# Nanobody mutations against a Deinococcus response regulator

The target was a *Deinococcus peraridilitoris* response regulator containing a CheY-like receiver domain and a GGDEF domain, possibly only one domain of it: MVSMAACRFSRIRYATPPEQFLTQRVILLVDDSSAVEHLLRAALKKCGAPIDLHVKRTAEEAVRHAVDAPAPDLILLDISLPDGNGLVVLRCLRLHPPYQDIPILMFSSSHADADMQRARAQGATAYLIKPVGLAGYSSLIGQLAERWLCVQCAGLGTPEQ

The starting binder was a nanobody (VHH) of 118 residues: QVQLVETGGGLVQAGGSLRLSCATSGFTFSRYNMGWYRQAPGKERELVASITSDGSTKYADSVKGRFTISRDNAKNTISLEMNSLKPDDTAVYYCNILGWFDERDDNWGQGTQVTVSS

Folding the sequences together gives this model.
Amino acid sequence: MVSMAACRFSRIRYATPPEQFLTQRVILLVDDSSAVEHLLRAALKKCGAPIDLHVKRTAEEAVRHAVDAPAPDLILLDISLPDGNGLVVLRCLRLHPPYQDIPILMFSSSHADADMQRARAQGATAYLIKPVGLAGYSSLIGQLAERWLCVQCAGLGTPEQ
Amino acid sequence: QVQLVETGGGLVQAGGSLRLSCATSGFTFSRYNMGWYRQAPGKERELVASITSDGSTKYADSVKGRFTISRDNAKNTISLEMNSLKPDDTAVYYCNILGWFDERDDNWGQGTQVTVSS
């Protein structure tokens, strides 16, 4: 049942949904690390689900994307950006109506409870700790697919095991 | 449906030890970061220890060096070994998925009471 609730939350729709919306999902990564981007793309390729990754590397680019482009299905948002604090981006996006219900997941190497609590207070959906290596990123993509995008990676075991 | 069941609490004298366990079901456990939390009477629930899916751990300053979090992905469990217990550790202890803030995902179990007498 948690997956059903999460699926409804993560399936934000515009007034006229496209006929193909269940076949393609979009993750927006807001992170300046090319290593993070490469690991996520490798993990997505292994997953095989119909998920596109769009990348913005700065706070300014992320805010501009919210004005200029259709909203993604999910946002991974780094706290540490070259031009500012990702928590400021989070607050800005939550004030923008199309982004009020989109899952925005803070994506940080910090384990500090204070950072998690600040993210919660600013309206983040969740706080994810950046994993190590491709295996960690594959697990992360599996979690995002299962919980937030309502799709399954290829080769996933049956739910009834 | 996510289920989290905490066990292992009890009454112990200061300086004693307890081991808490959390049985989980309803999600692909190995993919998720997990935490132990505690709530003393009249206080907010606080994160005590966390463990990532790949095994990296972090502890609150008040318990560092005394508590050890661990996970067993084959059994879908996490544990909290508590040594050198102090009266200030008295609380109800809960496990949960780390970092999920959406209240529609309120998966908290009943918790397990730890009482440390002086």

The site combined a target strand around Tyr127 with helices carrying Met116 and Arg120 in one stretch and Gln143, Glu146 and Arg147 in another. The binder's CDR3 paired with the strand, while CDR1 lay against the Gln143 helix.

The structures were computed rather than measured, and each mutation's effect on binding was likewise a computational prediction. Each design was made from, and compared with, the best binder so far, called the reference. All mutations were in the binder, and numbering is sequential along each chain.

## Design 1

Aspartate 54 to tyrosine, in CDR2, was disfavored by the calculation. The aspartate had only grazed target Val132, whereas the tyrosine rested on Pro131 and Val132 and hydrogen-bonded to the Lys130 backbone. The binder also shifted, and the added contacts did not explain the decline.

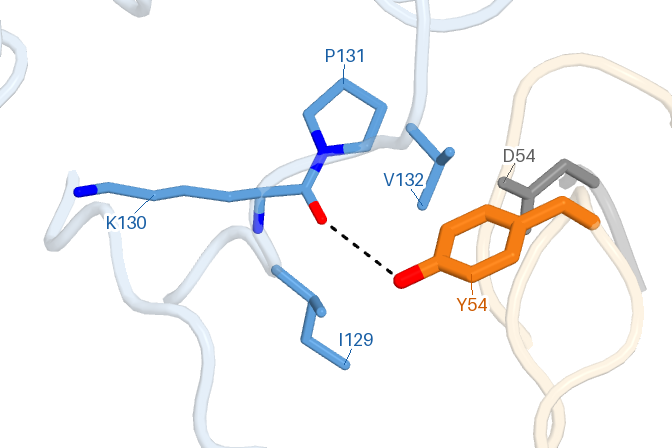
Aspartate 54 to tyrosine, with the old side chain gray, the new one orange and target Ile129 through Val132 blue. In every panel, a dashed line is a polar contact in that particular model; a bond that most other predictions lack is treated as absent in the text.

## Design 2

With lysine 58 to asparagine in CDR2 and arginine 104 to tyrosine in CDR3, predicted affinity rose sharply. Asn58 stayed against target His111, and Tyr104 met target Thr125, where the arginine had lacked a steady partner. The binder moved, and its Asp102 gained a salt bridge to target Arg120. Shedding positive charge may have suited this arginine-bearing surface, though neither mutation was tested alone. This design became the reference.

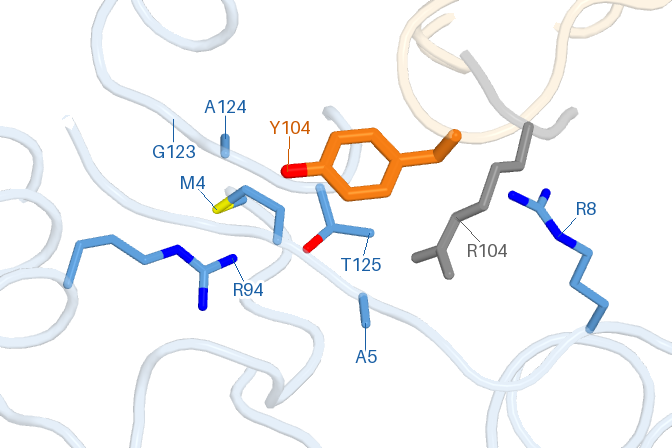
Arginine 104 to tyrosine near target Arg8, Ala124 and Thr125, with the old binder laid onto the new pose.

## Design 3

Leucine 98 to tyrosine and glycine 99 to asparagine, both in CDR3, gave a much poorer predicted binder. Leu98 had contacted target Met116 and Ile129, and Gly99 had formed a backbone hydrogen bond with target Tyr127. The variant could not be placed reliably, perhaps because larger side chains crowded the strand.

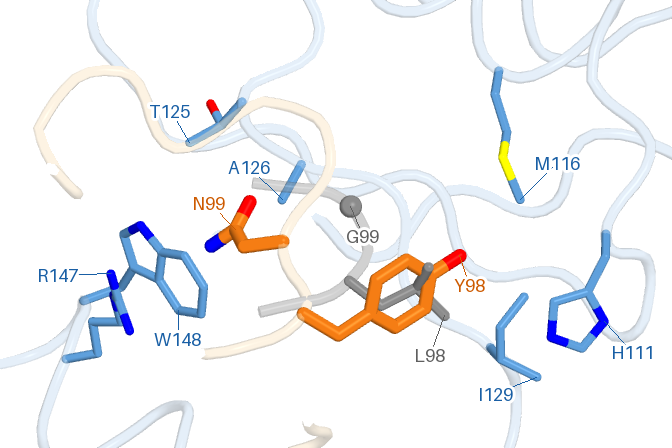
Leucine 98 to tyrosine and glycine 99 to asparagine, with target Met116, Ala126 and Ile129.

## Design 4

Tryptophan 100 to glutamate with phenylalanine 101 to lysine was strongly disfavored by the calculation. In CDR3, Trp100 had leaned on target Arg147, while Phe101 sat among target Met116, Arg120 and Ala124 through Tyr127. No dependable binding arrangement emerged. Charged side chains were probably poor substitutes for these broad nonpolar rings.

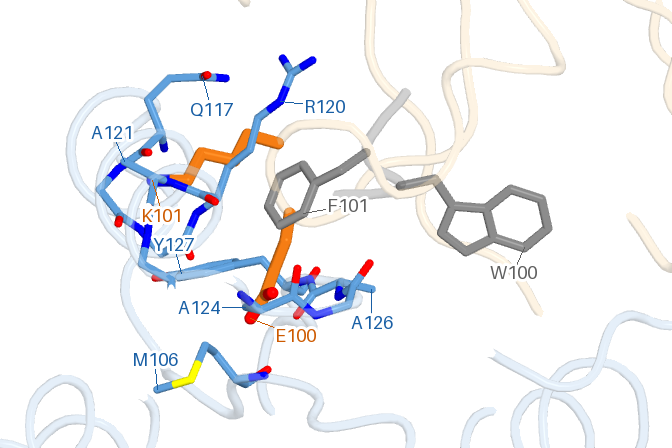
Tryptophan 100 to glutamate and phenylalanine 101 to lysine, laid onto the earlier pose near target Arg120, Thr125 and Tyr127.

## Design 5

Arginine 31 to tyrosine, in CDR1, made a better predicted binder. The salt bridge to target Glu146 disappeared, but the ring lay along Ser139, Gly142, Gln143 and Glu146, and the backbone hydrogen bond to Gln143 survived. Target Gly142, having no side chain, plausibly left a flat patch that suited a ring.

As the pose adjusted, binder Thr28 and Trp100 gained hydrogen bonds to target Glu146 and Gln143, respectively, while salt bridges to target Arg120 were lost. This became the reference, carrying Tyr31, Asn58 and Tyr104.

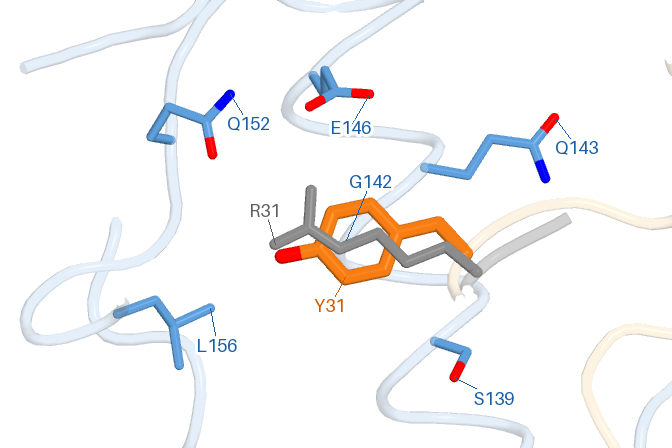
Arginine 31 to tyrosine beside target Ser139, Gly142, Gln143 and Glu146.

## Design 6

After phenylalanine 27 to leucine and tyrosine 32 to tryptophan in CDR1, predicted affinity fell steeply. Position 27 remained marginal to the interface. Trp32 still hydrogen-bonded to target Glu146 but no longer nestled against it, and binder Trp100 lost its bond to target Gln143. These modest differences did not fully explain so large a fall.

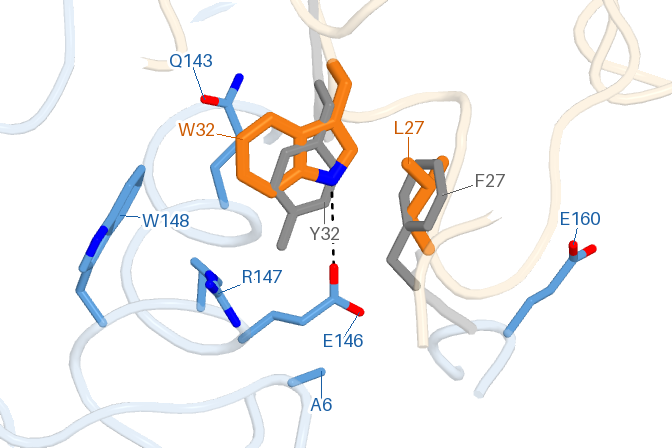
Phenylalanine 27 to leucine and tyrosine 32 to tryptophan, with target Gln143, Glu146 and Arg147.

## Design 7

Tyrosine 32 to threonine with glycine 99 to methionine was heavily disfavored by the calculation, and the binder's placement became uncertain. Threonine was probably too short to reproduce the tyrosine's contacts with target Gln143, Glu146 and Arg147. Methionine also added bulk where glycine had paired with target Tyr127, so either could have been responsible.

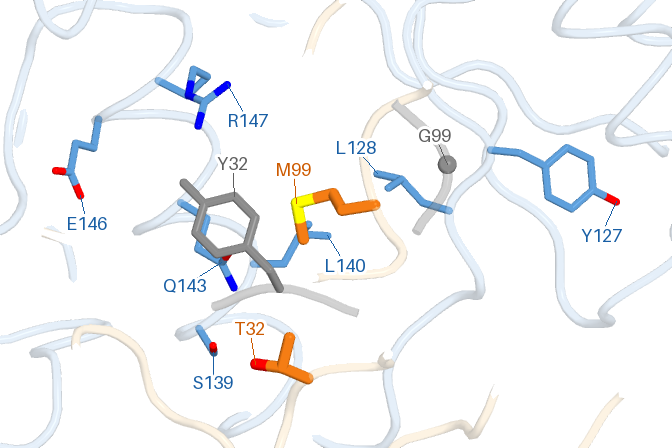
Tyrosine 32 to threonine and glycine 99 to methionine, with target Tyr127, Gln143 and Glu146.

## Design 8

Phenylalanine 27 to lysine and tyrosine 31 to histidine produced a far poorer predicted binder. Lys27 reached target Glu160 and His31 hydrogen-bonded to target Ser139, but the smaller ring covered less of the helix. In the shifted pose, binder Thr28 and Tyr32 lost their hydrogen bonds to target Glu146, suggesting that CDR1 as a whole had loosened.

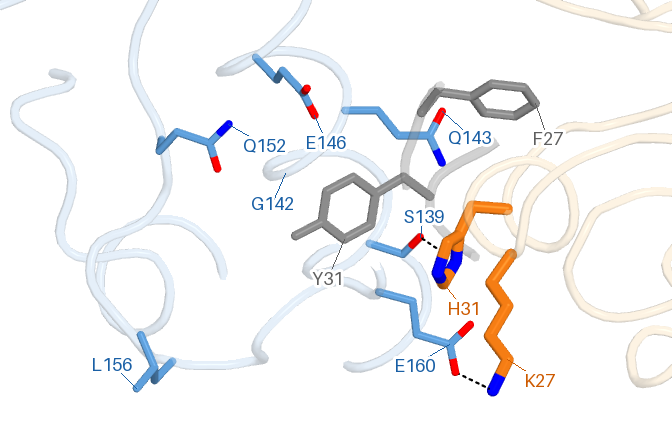
Phenylalanine 27 to lysine and tyrosine 31 to histidine, with target Ser139, Glu146 and Glu160.

## Design 9

Glycine 99 to proline, paired with tyrosine 104 to phenylalanine, greatly lowered predicted affinity. Proline lacks an amide hydrogen and restricts the backbone, which may explain why the bond to target Tyr127 vanished. Tyr104 had engaged target Arg11 in the reference, whereas Phe104 merely brushed target Arg147. Binder Leu98 also left target Met116.

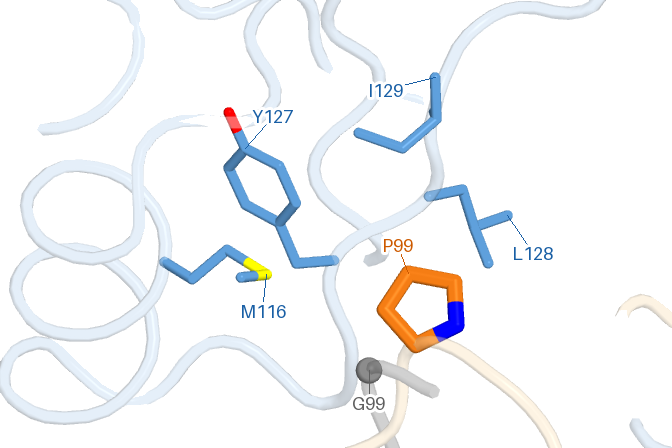
Glycine 99 to proline near target Met116, Tyr127, Leu128 and Ile129.

## Design 10

Tyrosine 31 to lysine and threonine 52 to serine were together strongly disfavored by the calculation. They removed the ring lying on the target helix and a methyl group from the CDR2 residue touching target Ile129. No trustworthy pose was found, so lost packing was only a plausible cause.

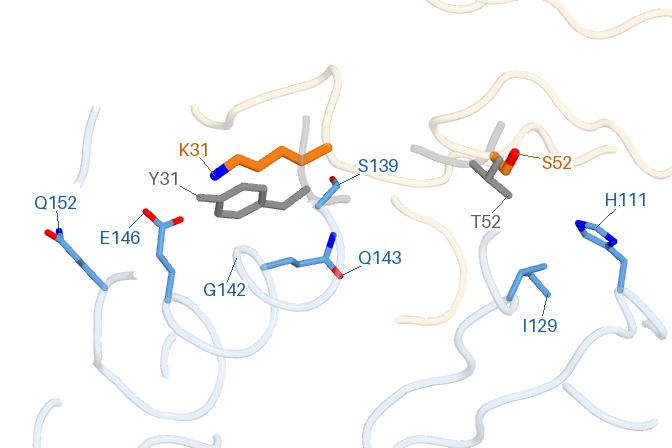
Tyrosine 31 to lysine and threonine 52 to serine, with target Ile129, Gly142 and Gln143.

## Design 11

Serine 30 to asparagine left predicted affinity about level. A backbone hydrogen bond to target Ser139 gave way to a glancing contact, suggesting that this CDR1 bond contributed little. The reference kept its serine.

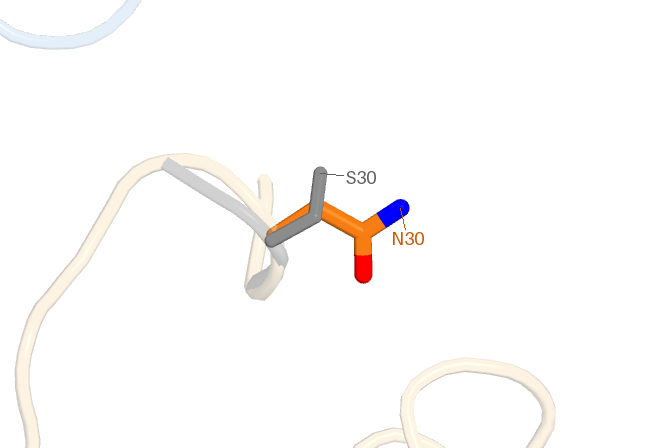
Serine 30 to asparagine, with no target residue close enough to be drawn.

## Design 12

With leucine 98 to asparagine, predicted affinity fell. Leucine had rested against target Met116, but asparagine found no stable partner, probably being too polar for that hydrophobic side chain. The binder shifted, and its Leu47 and Thr52 parted from target Asp113 and Ile129. New contacts through binder Glu103 and Tyr104 evidently did not compensate.

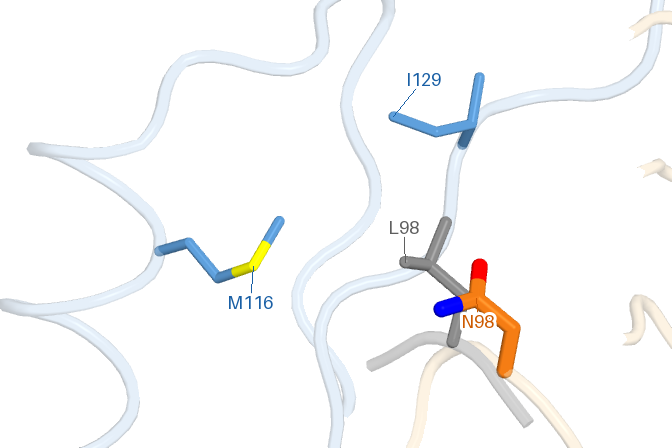
Leucine 98 to asparagine beside target Met116 and Ile129.

## Design 13

Glycine 26 to glutamine in CDR1 and glycine 99 to tyrosine yielded a much poorer predicted binder. Gln26 met target Ala5, and Tyr99 kept the backbone bond to target Tyr127 while contacting Met116. However, binder Leu47, Thr52 and Leu98 all lost contacts. The new ring may have displaced Leu98 from target Met116, although its effect was not isolated.

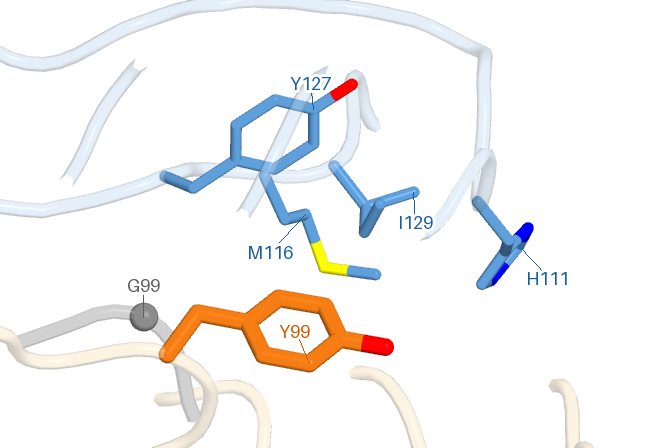
Glycine 99 to tyrosine among target His111, Met116, Tyr127 and Ile129.

## Design 14

Tyrosine 31 to threonine plus phenylalanine 101 to threonine caused a large fall in predicted affinity. Of the broad surfaces the rings had covered, Thr31 retained only target Ser139 and Thr101 only target Ala126. CDR1 also lost hydrogen bonds to target Glu146. The short side chains apparently could not span these patches.

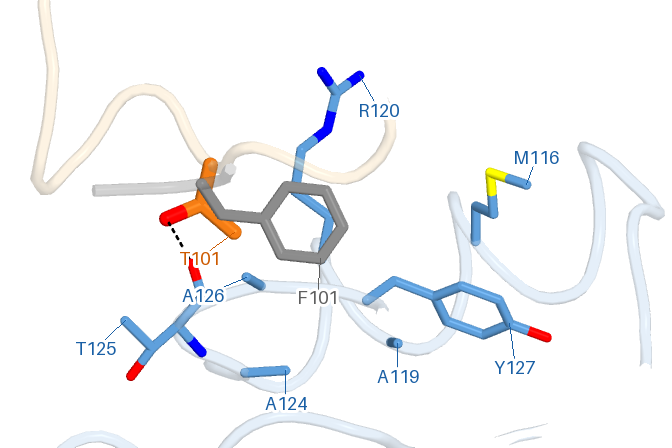
Phenylalanine 101 to threonine among target Met116, Arg120, Ala126 and Tyr127.

## Design 15

Serine 30 to aspartate with aspartate 54 to tyrosine made a comparable predicted binder. Asp30 kept the backbone bond to target Ser139 and reached Pro159. Tyr54 again bonded to the target's Lys130 backbone, lying against Pro131, Val132 and Gly136. Packing lost at binder Thr52, Trp100 and Phe101 may have offset these gains. Neither mutation was carried forward.

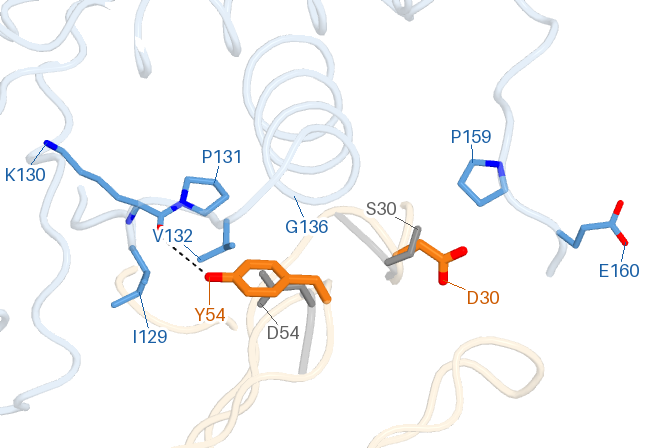
Serine 30 to aspartate and aspartate 54 to tyrosine, with target Lys130, Pro131, Val132 and Pro159.

## Design 16

Phenylalanine 27 to tryptophan, combined with leucine 98 to serine, was heavily disfavored by the calculation. Neither new residue held a steady target contact, and binder Trp100 moved against target Leu105, Thr125 and Ala126. As in design 12, a polar residue at 98 gave up target Met116, though Trp27 may have added to the cost.

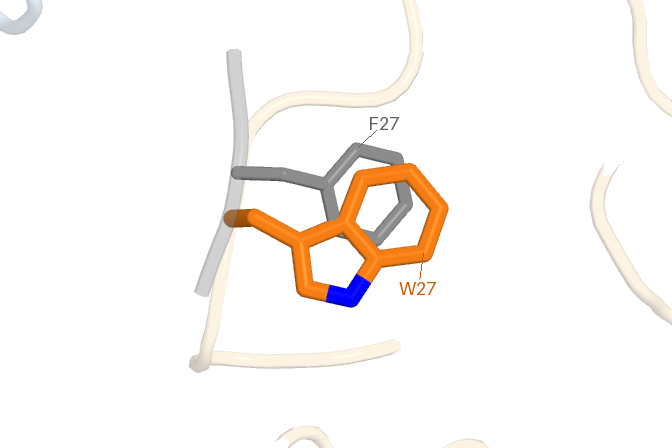
Phenylalanine 27 to tryptophan, with the old binder laid onto the new pose and no target residue near enough to draw.

## Design 17

Tyrosine 31 to lysine, on its own, gave a far poorer predicted binder. Lysine kept the backbone bond to target Gln143, but its packing shrank to Gly142. Binder Thr28 and Trp100 lost their hydrogen bonds to target Glu146 and Gln143. No salt bridge to Glu146 appeared, supporting the inference that coverage mattered more here than positive charge.

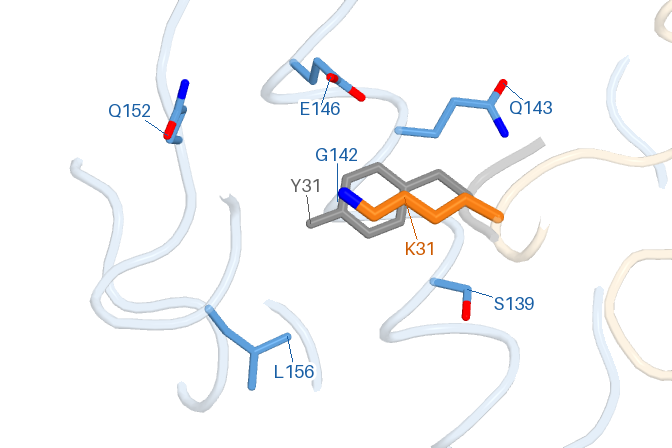
Tyrosine 31 to lysine beside target Ser139, Gly142, Gln143 and Glu146.

## The final binder and what the predictions favored

Design 5 was the best overall and a far better predicted binder than the start. It combined arginine 31 to tyrosine, lysine 58 to asparagine and arginine 104 to tyrosine, and its interface was modelled with confidence.

Final sequence: QVQLVETGGGLVQAGGSLRLSCATSGFTFSYYNMGWYRQAPGKERELVASITSDGSTNYADSVKGRFTISRDNAKNTISLEMNSLKPDDTAVYYCNILGWFDEYDDNWGQGTQVTVSS

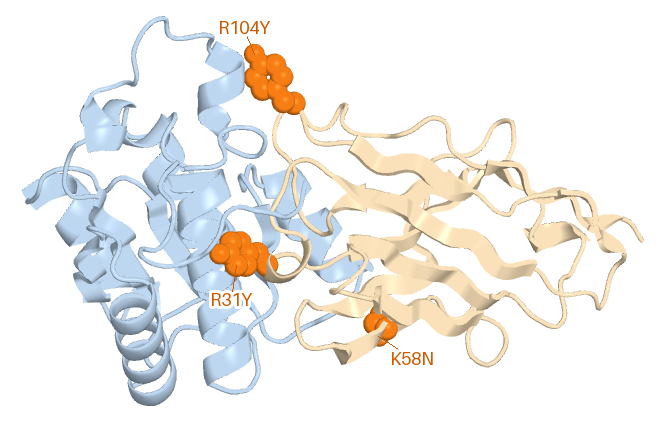
The final complex, with the target pale blue, the binder pale orange and side chains differing from the start as orange spheres.

In CDR1, the predictions favored tyrosine at 31 against the target helix around Gly142, where it outperformed both arginine and lysine. Binder Thr28 and Tyr32 supported it with hydrogen bonds to target Glu146, while position 30 tolerated small polar replacements.

In CDR3, they favored hydrophobic Leu98 against target Met116, glycine at 99 beside the target strand, and aromatic Trp100 and Phe101 against target Arg147 and the patch between Met116 and Tyr127. The evidence for binder positions 32 and 99 to 101 came only from paired mutations, and Asn58 and Tyr104 were likewise favored only as a pair.

The predictions argued against polar residues at 98, added bulk at 99, and small or charged substitutes for the interface rings. Extra contacts at the edge, such as those of Tyr54, brought no predicted gain, so preserving the CDR1 and CDR3 packing together appeared to matter more.